A nanobody against a flavodoxin domain-containing protein from Eubacteriales

Target protein: MNKIVVIYRSVYGYTKTYAEMIAEELSCDLREYSEISPDDLLLYDTIIYGGGLYAIGINGINLIKKNYDKLKDKHLFVWATGSNPGDPEDLEAVWSHNFTDEMRKNIPMFYLRGGFDYNKLNGKHKIMMSLLKMKLKSMKNRTKNEDDLLKAYDAAEYHCNKDNIRQLTDAVMGL

Starting nanobody (VHH): QVQLVESGGGLVQPGRSLRLSCAASGYDSSFDYMAWYRQAPGKQRELVASITGSGRAFYADSVKGRFTISRDNGKNTVYLQMNSLKPEDTAVYYCNVLAGQYWGQGTQVTVSS

The two are predicted to dock like this:
Amino acid sequence: MNKIVVIYRSVYGYTKTYAEMIAEELSCDLREYSEISPDDLLLYDTIIYGGGLYAIGINGINLIKKNYDKLKDKHLFVWATGSNPGDPEDLEAVWSHNFTDEMRKNIPMFYLRGGFDYNKLNGKHKIMMSLLKMKLKSMKNRTKNEDDLLKAYDAAEYHCNKDNIRQLTDAVMGL
Amino acid sequence: QVQLVESGGGLVQPGRSLRLSCAASGYDSSFDYMAWYRQAPGKQRELVASITGSGRAFYADSVKGRFTISRDNGKNTVYLQMNSLKPEDTAVYYCNVLAGQYWGQGTQVTVSS
């Protein structure tokens, strides 16, 4: 018997969307980060954790990191949700920041591209991006990159796609 | 620039062996979860075998006991030893790294008498 849980921490919904897709595909338990304790993790044979990227930090990853000694004989899988294409150098910075070498070697790690939607930003992140928008609009001359950025305020980027979870769900099912 | 190059495919008779290689360049793959997939004509691509950075391997039921995945981190290379090949193993075999972000171009394996 392989008892599986998907656990997520999501601020803008992209990580939650992926968590729901993964849990549906695997027909398994789905828990938001605040709904599960470290002791609850011990009830599962397979633990799949996903967090949104903020800078290079995976939101909520300490649930896994701080309990790794108790969890390392289980089947652990991690994903990070970010807006960038996921170039190898960027992902290396993420993995080396969040995990020890032992964890990196033993935990399959996946990057799932989520999205960017200016209208859904909150708090000071929205304020900062709004100030940048105003600056861009006031410029006499903009580069092509600056014009493209200004256009992104009106055109949400959404990359969540069920095909993106395939390698993760394949790995879990191959246990 | 990241590149994955598969090699070792070919035409063989049933019961024979082949060894596939996937050489990665453009980054250090030694920590990465790496996988072999295959796709037969008219079928969906399927996972064959995968391996963690520490060498922990996983296999599809259809190949357990016949295929062995291994890695040489010094050469940035992953291998698939395919023994006791069957006609149903006929497919293009693809190397996958960074959990689906990069794929090789594939190498053809044909098992036919």

The site on this flavodoxin domain-containing protein spans helices, strands and a connecting loop. The binder's CDR1 and CDR2 loops meet the helix around target Lys105, CDR3 reaches target Pro88 and Phe110, and framework residues Tyr37 and Leu47 lie against target Asp170. Numbering is sequential along each chain and follows no antibody scheme.

All structures and binding outcomes here are computer predictions, not measurements. Each design is made from the best sequence so far, called the parent sequence, and is compared with it.

1. The binder takes three mutations: Tyr33 to His in CDR1, and Asn96 to Ser and Ala99 to Phe in CDR3. Tyr33 rests on target Pro108 and Ala171, Asn96 grazes target Gln167, and Ala99 lies against target Phe110. Computed binding goes down. His33 hydrogen-bonds to the backbone of target Ile107, Ser96 has no lasting partner, and Phe99 covers target Pro108, Phe110 and Ala171. The pose shifts, binder Tyr37 loses its hydrogen bond to target Asp170, and binder Asp32 nears the like-charged target Glu92. This rearrangement may outweigh the new packing.

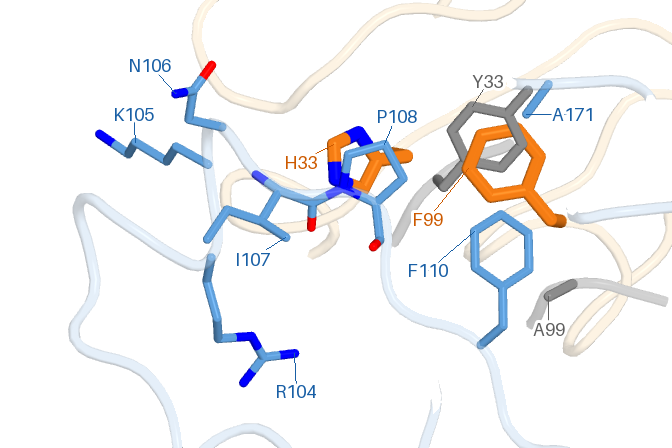
Tyr33 to His and Ala99 to Phe, with old side chains gray, new ones orange, and target residues including Ile107, Pro108 and Phe110 blue. Dashes in these pictures mark polar contacts in a single prediction; the text goes by what most predictions agree on, which may be fewer bonds.

2. Binder Tyr102, whose ring lies against target Pro88 at the end of CDR3, changes to Asp. The modelled interaction gets much weaker, and no reliable pose emerges. Aromatic rings pair well with proline, and a short, charged side chain is probably a poor replacement on that nonpolar surface.

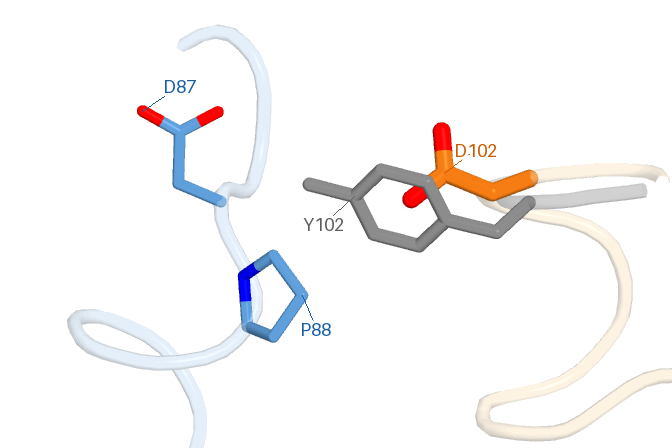
Tyr102 to Asp, beside target Asp87 and Pro88.

3. The mutation Tyr33 to Val replaces the CDR1 ring that spans target Pro108 and Ala171. This design is predicted to bind more weakly. Val33 reaches only the proline, and the hydrogen bond from binder Tyr37 to target Asp170 disappears. Binder Arg56 and Tyr59 gain bonds to the target backbone, but these apparently do not make up for the losses.

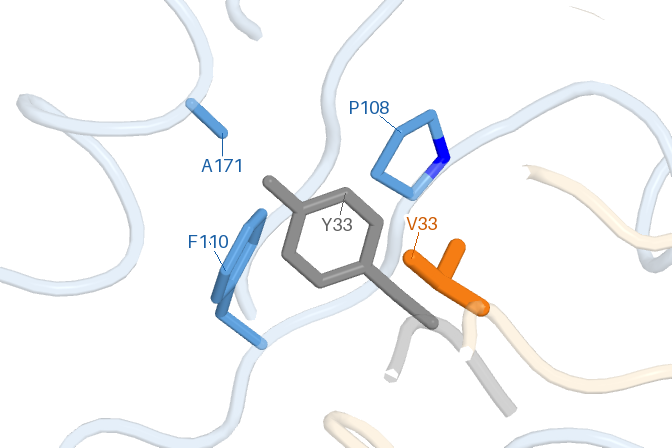
Tyr33 to Val, with target Pro108, Phe110 and Ala171.

4. In CDR3, Gln101 to Gly removes a side chain that only brushes target Gly86, Leu91 and Tyr111. Computed binding goes down sharply, and the binder cannot be placed with confidence. Such light contacts do not explain so large a loss, although glycine could loosen the loop.

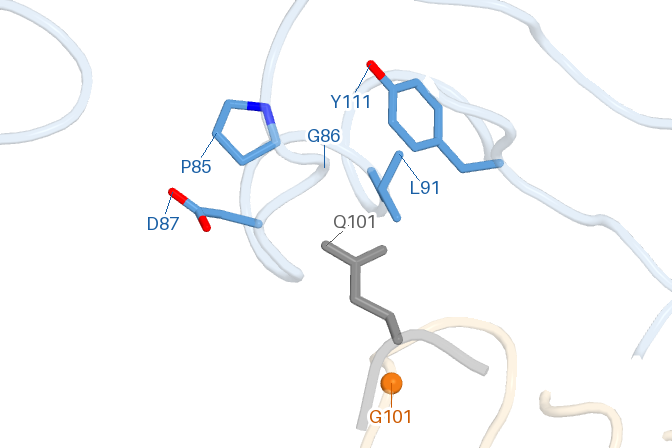
Gln101 to Gly, near target Gly86, Leu91 and Tyr111.

5. Binder Ser54 in CDR2 becomes Pro. The serine sits against target Lys105, shares a backbone hydrogen bond with it, and also bonds to target Asn106. The design is predicted to bind far more weakly, with no dependable pose. Proline lacks an amide hydrogen and restricts the backbone, and either property could disrupt the pairing with target Lys105.

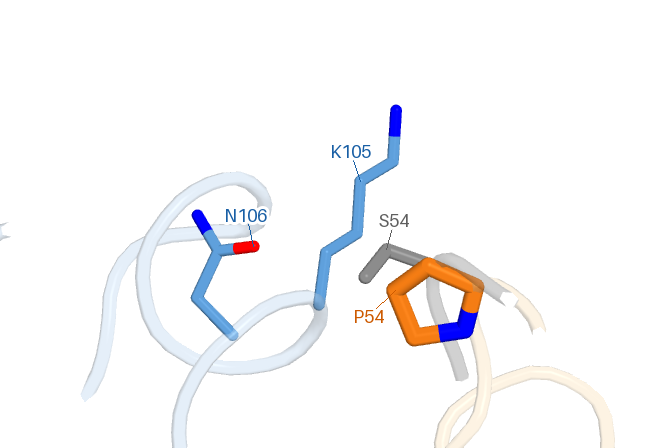
Ser54 to Pro, beside target Lys105 and Asn106.

6. Gln101 to Val puts a branched, nonpolar side chain at the CDR3 position that skims target Gly86, Leu91 and Tyr111. The modelled interaction gets much weaker, leaving the pose uncertain. Since glycine and valine fare alike, added flexibility cannot be the whole explanation. Glutamine's length or polar tip may matter in a way the contacts do not reveal.

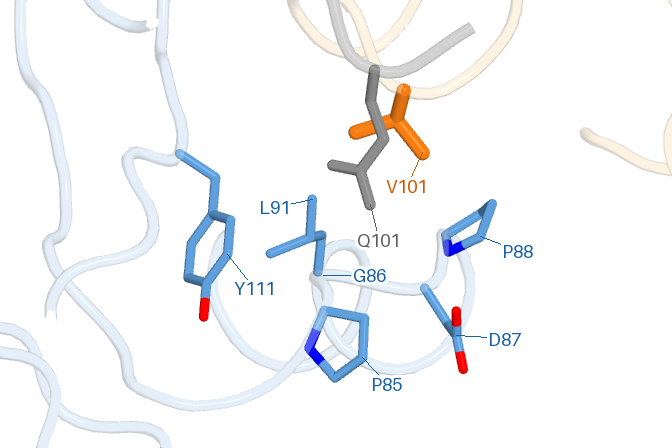
Gln101 to Val, with target Gly86, Pro88, Leu91 and Tyr111.

7. Gly100 to Ala adds a methyl group where CDR3 lightly touches target Gln167. Computed binding goes down. Ala100 makes no persistent contact, and although binder Gln101 gains a hydrogen bond to target Gln167, binder Tyr37 loses its bond to target Asp170. Glycine may permit a loop shape that alanine makes less favorable.

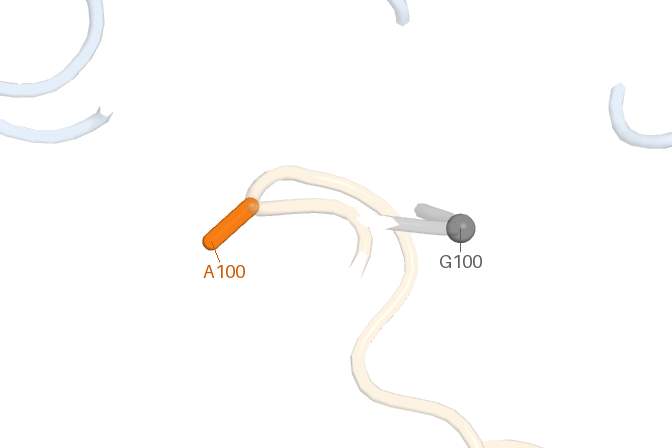
Gly100 to Ala, with the old binder laid onto the new pose and no target residue near enough to draw.

8. Binder Gly53, which pairs backbone to backbone with target Lys105, changes to Ser in CDR2. The design is predicted to bind much more weakly, and no convincing placement is found. This part of the loop probably needs either the close approach or the unusual backbone angles that glycine allows.

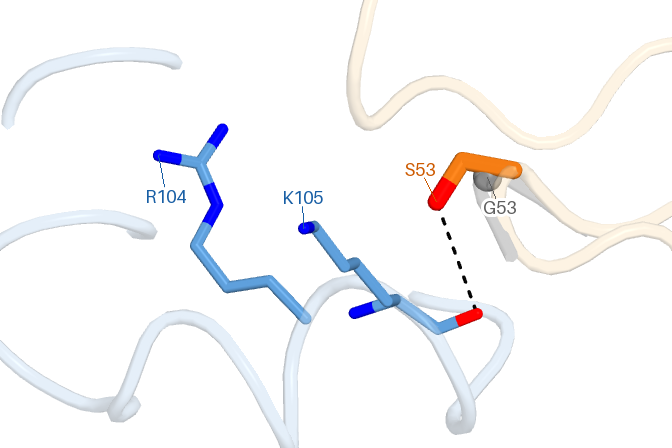
Gly53 to Ser, beside target Arg104 and Lys105.

9. Ser54 to Ala removes the hydroxyl from the CDR2 residue that contacts target Lys105 and hydrogen-bonds to target Asn106. Computed binding goes up, and this design becomes the parent sequence. Ala54 keeps both the packing and the backbone bond with the lysine while giving up the bond to the asparagine. That polar contact may not have repaid the cost of stripping water from the hydroxyl. Unlike proline, alanine leaves the backbone chemistry intact.

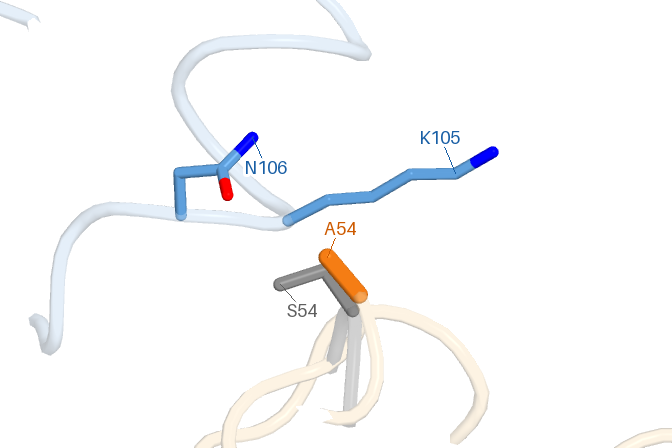
Ser54 to Ala, with target Lys105 and Asn106.

10. CDR3 receives Leu98 to Tyr, Ala99 to Ser and Tyr102 to Asp. In the parent sequence, Leu98 lies against target Phe110 and Gln167, Ala99 grazes target Leu91, Met109 and Tyr111, and Tyr102 covers target Pro88. The modelled interaction gets weaker. Tyr98 now meets target Leu91 and Trp95, Ser99 meets target Phe110, and the backbones of binder residues 98 to 100 bond to target Gln167. Asp102 finds no stable partner. Losing the ring at 102 may offset the new contacts, in keeping with design 2, though a pose survives here.

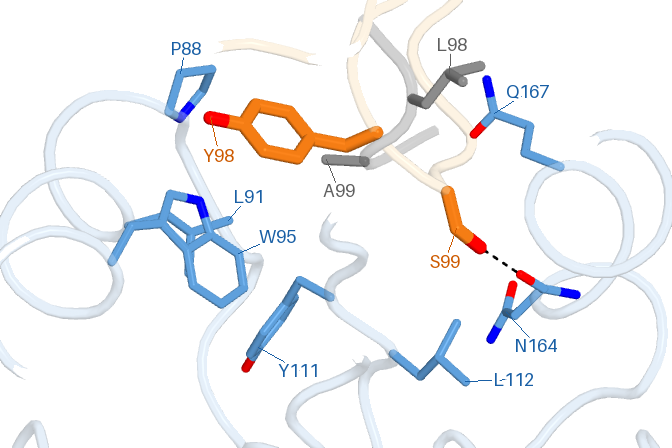
Leu98 to Tyr and Ala99 to Ser, among target Leu91, Trp95, Asn164 and Gln167.

11. Phe31 to Val shortens the CDR1 side chain that lies across target Asp101, Arg104 and Lys105. The design is predicted to bind more weakly. Val31 keeps the two basic residues but misses the aspartate. Binder Asp32 gains a salt bridge to target Arg104 and CDR3 gains hydrogen bonds, while contacts with target Pro88, Asp170 and Ala171 are lost. Valine seems too short to cover this helical patch.

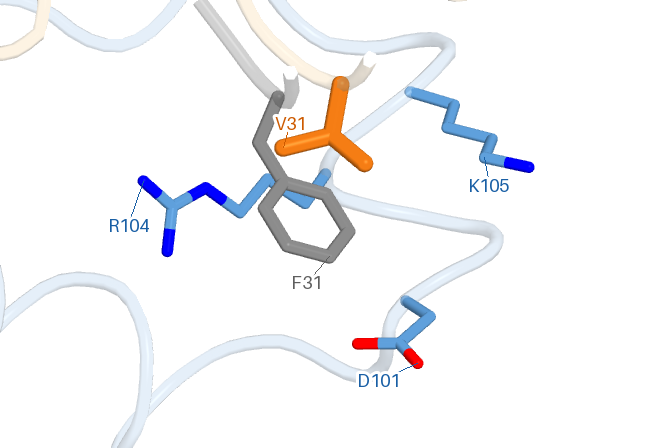
Phe31 to Val, against target Asp101, Arg104 and Lys105.

12. Asn96 to Gln lengthens a CDR3 side chain that just reaches target Gln167. Computed binding goes down steeply. Gln96 forms a hydrogen bond to that residue, and other polar contacts appear, but binder Tyr37 loses both its packing and its bond with target Asp170, and binder Val2 leaves target Pro88. The extra length may lever the framework away from the target.

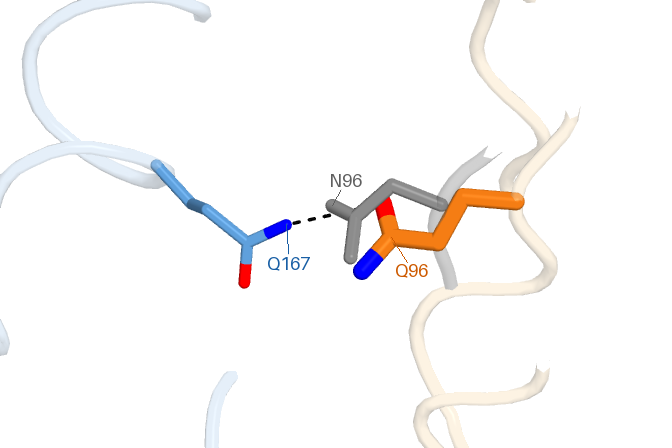
Asn96 to Gln, beside target Gln167.

13. Each binding loop takes one mutation: Phe31 to Ile, Thr52 to Ser and Asn96 to Phe. Phe31 covers target Asp101, Arg104 and Lys105, Thr52 brushes target Lys105 and Asn106, and Asn96 grazes target Gln167. The modelled interaction gets far weaker, with no trustworthy pose. Crowding at binder position 96 would fit design 12, but the three effects cannot be separated.

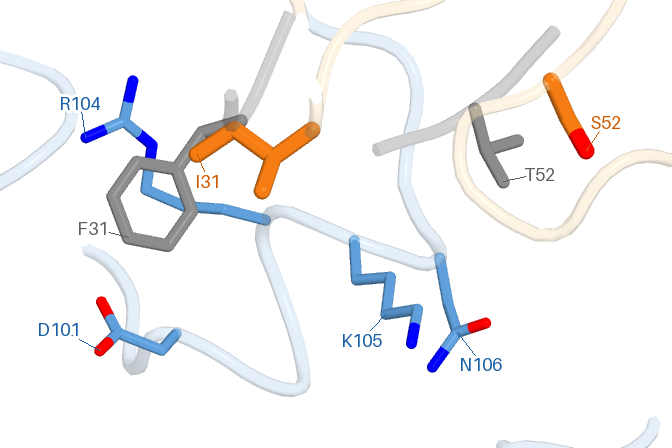
Phe31 to Ile and Thr52 to Ser, with target Asp101, Arg104, Lys105 and Asn106.

14. In CDR2, Arg56 to Val replaces a long, charged side chain that has only marginal contact with target His75 in the parent sequence. Computed binding goes down. Val56 holds no regular contact, binder Tyr37 stops packing against target Asp170, and binder Asp32 gains a salt bridge to target Arg104. The slight local contact does not explain the loss, so the effect may be indirect.

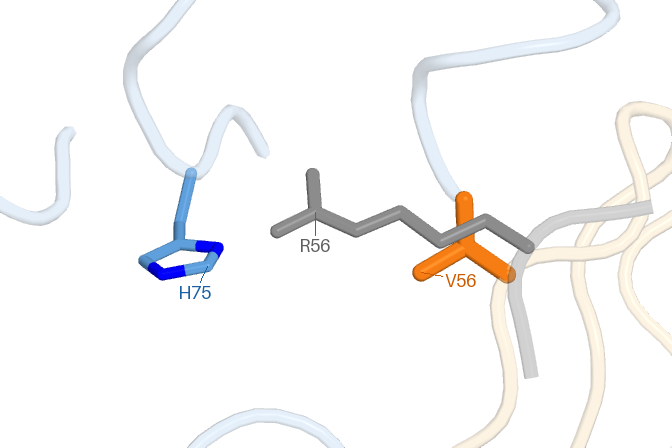
Arg56 to Val, near target His75.

15. This design combines Phe31 to Tyr, Arg56 to Thr and Tyr102 to Trp, one in each CDR. Phe31 lies on the helix around target Arg104, Arg56 skims target His75, and Tyr102 rests on target Pro88. It is predicted to bind more weakly. Both new rings preserve the old packing, and Tyr31 adds a hydrogen bond to target Asp101, while Thr56 has no consistent partner. Removing the arginine is a plausible cause given design 14, although either ring could contribute.

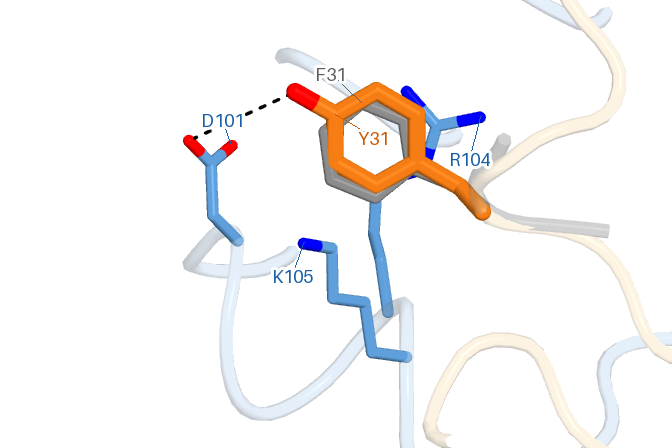
Phe31 to Tyr, against target Asp101, Arg104 and Lys105.

16. Phe58 to Asn exchanges the CDR2 ring that rests on target Leu175 for a small amide. The modelled interaction gets much stronger, and the mutation joins Ala54 in the parent sequence. Asn58 only brushes target Gly174 and Leu175. Elsewhere, binder Arg56 now bonds to the side chain and backbone of target Asn106, and binder Leu98 moves from target Phe110 and Gln167 to Pro88. The bulky ring may have kept the binder from settling into a better position.

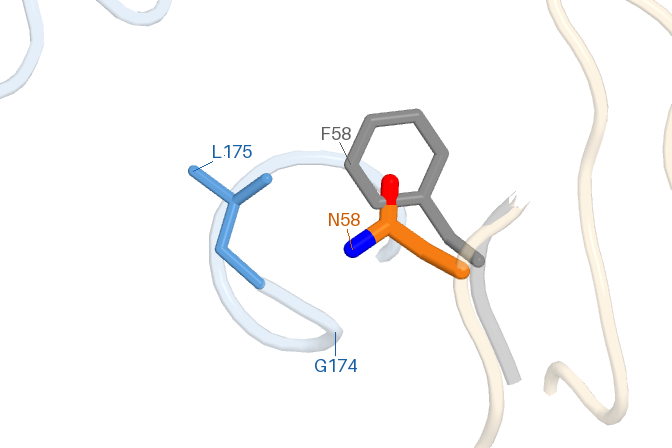
Phe58 to Asn, beside target Gly174 and Leu175.

17. Phe31 to Leu in CDR1 accompanies Leu98 to Pro and Ala99 to Ser in CDR3. Phe31 covers target Asp101, Arg104 and Lys105, Leu98 touches target Pro88, and Ala99 lies on target Phe110 with a backbone bond to target Tyr111. Computed binding goes up, and all three mutations enter the parent sequence. Leu31 keeps the helical contacts, Pro98 takes over target Phe110, and Ser99 nestles against target Trp95 and Met109, bonding to both through its backbone. Binder Asp32, Asn96 and Gln101 gain polar contacts, while Val2 and Tyr33 lose some packing. Proline may steady a favorable loop shape, but no single mutation can be credited.

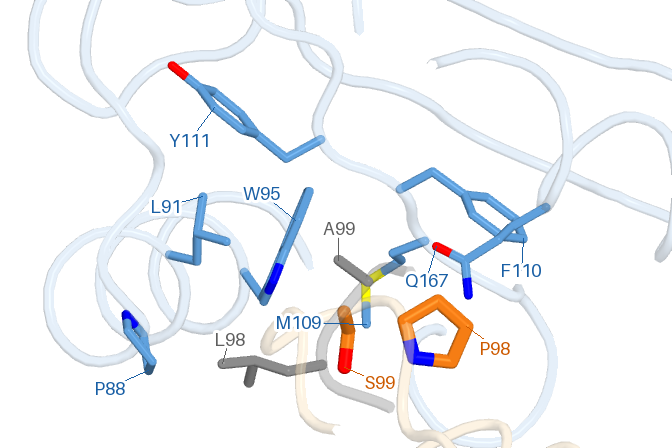
Leu98 to Pro and Ala99 to Ser, among target Trp95, Met109, Phe110 and Tyr111.

18. The mutations are Asp32 to Glu and Tyr33 to Phe in CDR1, with Ser99 to Ala in CDR3. Asp32 forms a salt bridge with target Arg104 near target Glu92, Tyr33 rests on target Pro108, and Ser99 engages target Trp95 and Met109. Computed binding is essentially unchanged, and the parent sequence stays. Glu32 and Ala99 reproduce the old contacts, and Phe33 adds target Ala171, while binder Tyr37 parts from target Asp170. These conservative changes may be neutral individually, or their effects may cancel.

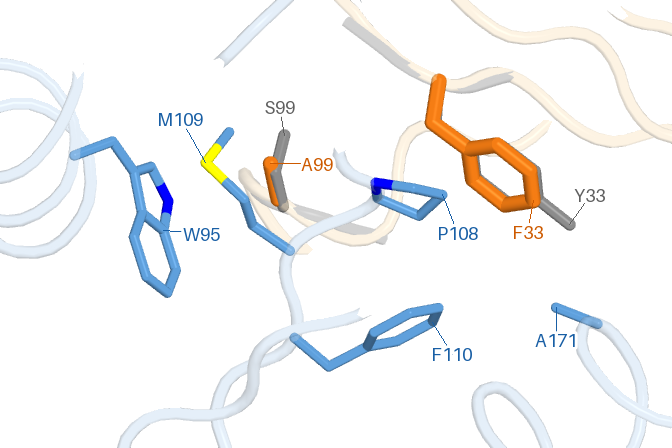
Tyr33 to Phe and Ser99 to Ala, with target Trp95, Pro108, Met109 and Ala171.

The best design overall is design 17, which carries Phe31 to Leu, Ser54 to Ala, Phe58 to Asn, Leu98 to Pro and Ala99 to Ser. It is predicted to bind far more tightly than the starting nanobody, and its interface is modelled with confidence.

Final sequence: QVQLVESGGGLVQPGRSLRLSCAASGYDSSLDYMAWYRQAPGKQRELVASITGAGRANYADSVKGRFTISRDNGKNTVYLQMNSLKPEDTAVYYCNVPSGQYWGQGTQVTVSS

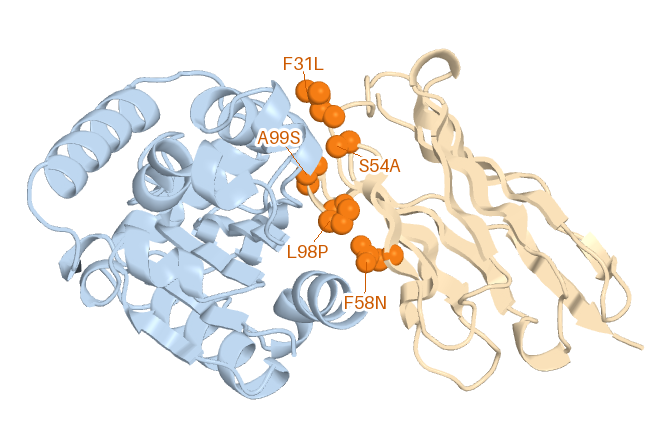
The whole final complex, with the target pale blue, the binder pale orange, and side chains that differ from the start as orange spheres.

The predictions favor a binder that brings its backbone close to this target through small residues. In CDR2, Gly53 and Ala54 pair with the backbone of target Lys105. In CDR3, Ser or Ala at 99 pairs with target Met109, alongside a Pro98 that rests on target Phe110. Asn is strongly preferred to Phe at binder position 58, even though it faces a leucine.

Around these anchors, the predictions favor side chains with enough nonpolar reach: Leu or Phe at binder position 31 across the helix bearing target Arg104, Tyr or Phe at 33 over target Pro108, and an aromatic ring at 102 against target Pro88. Polar support comes from binder Asp32 to target Arg104, binder Arg56 to target Asn106, binder Asn96 to target Gln167, and binder Gln101 to the backbone of target Pro85 and Gly86. In the framework, Gln44 bonds to target Arg166, and Tyr37 and Leu47 meet target Asp170. The Tyr37 contact erodes in several designs with weaker computed binding, although design 18 loses it at no net cost.

The predictions argue against Ser at binder position 53, Pro at 54, Val at 31, 33 or 56, a larger residue at 96, Ala at 100, Gly or Val at 101, and Asp at 102. They favor preserving the fit of the loops and framework as a whole over adding a hydrogen bond that disturbs it.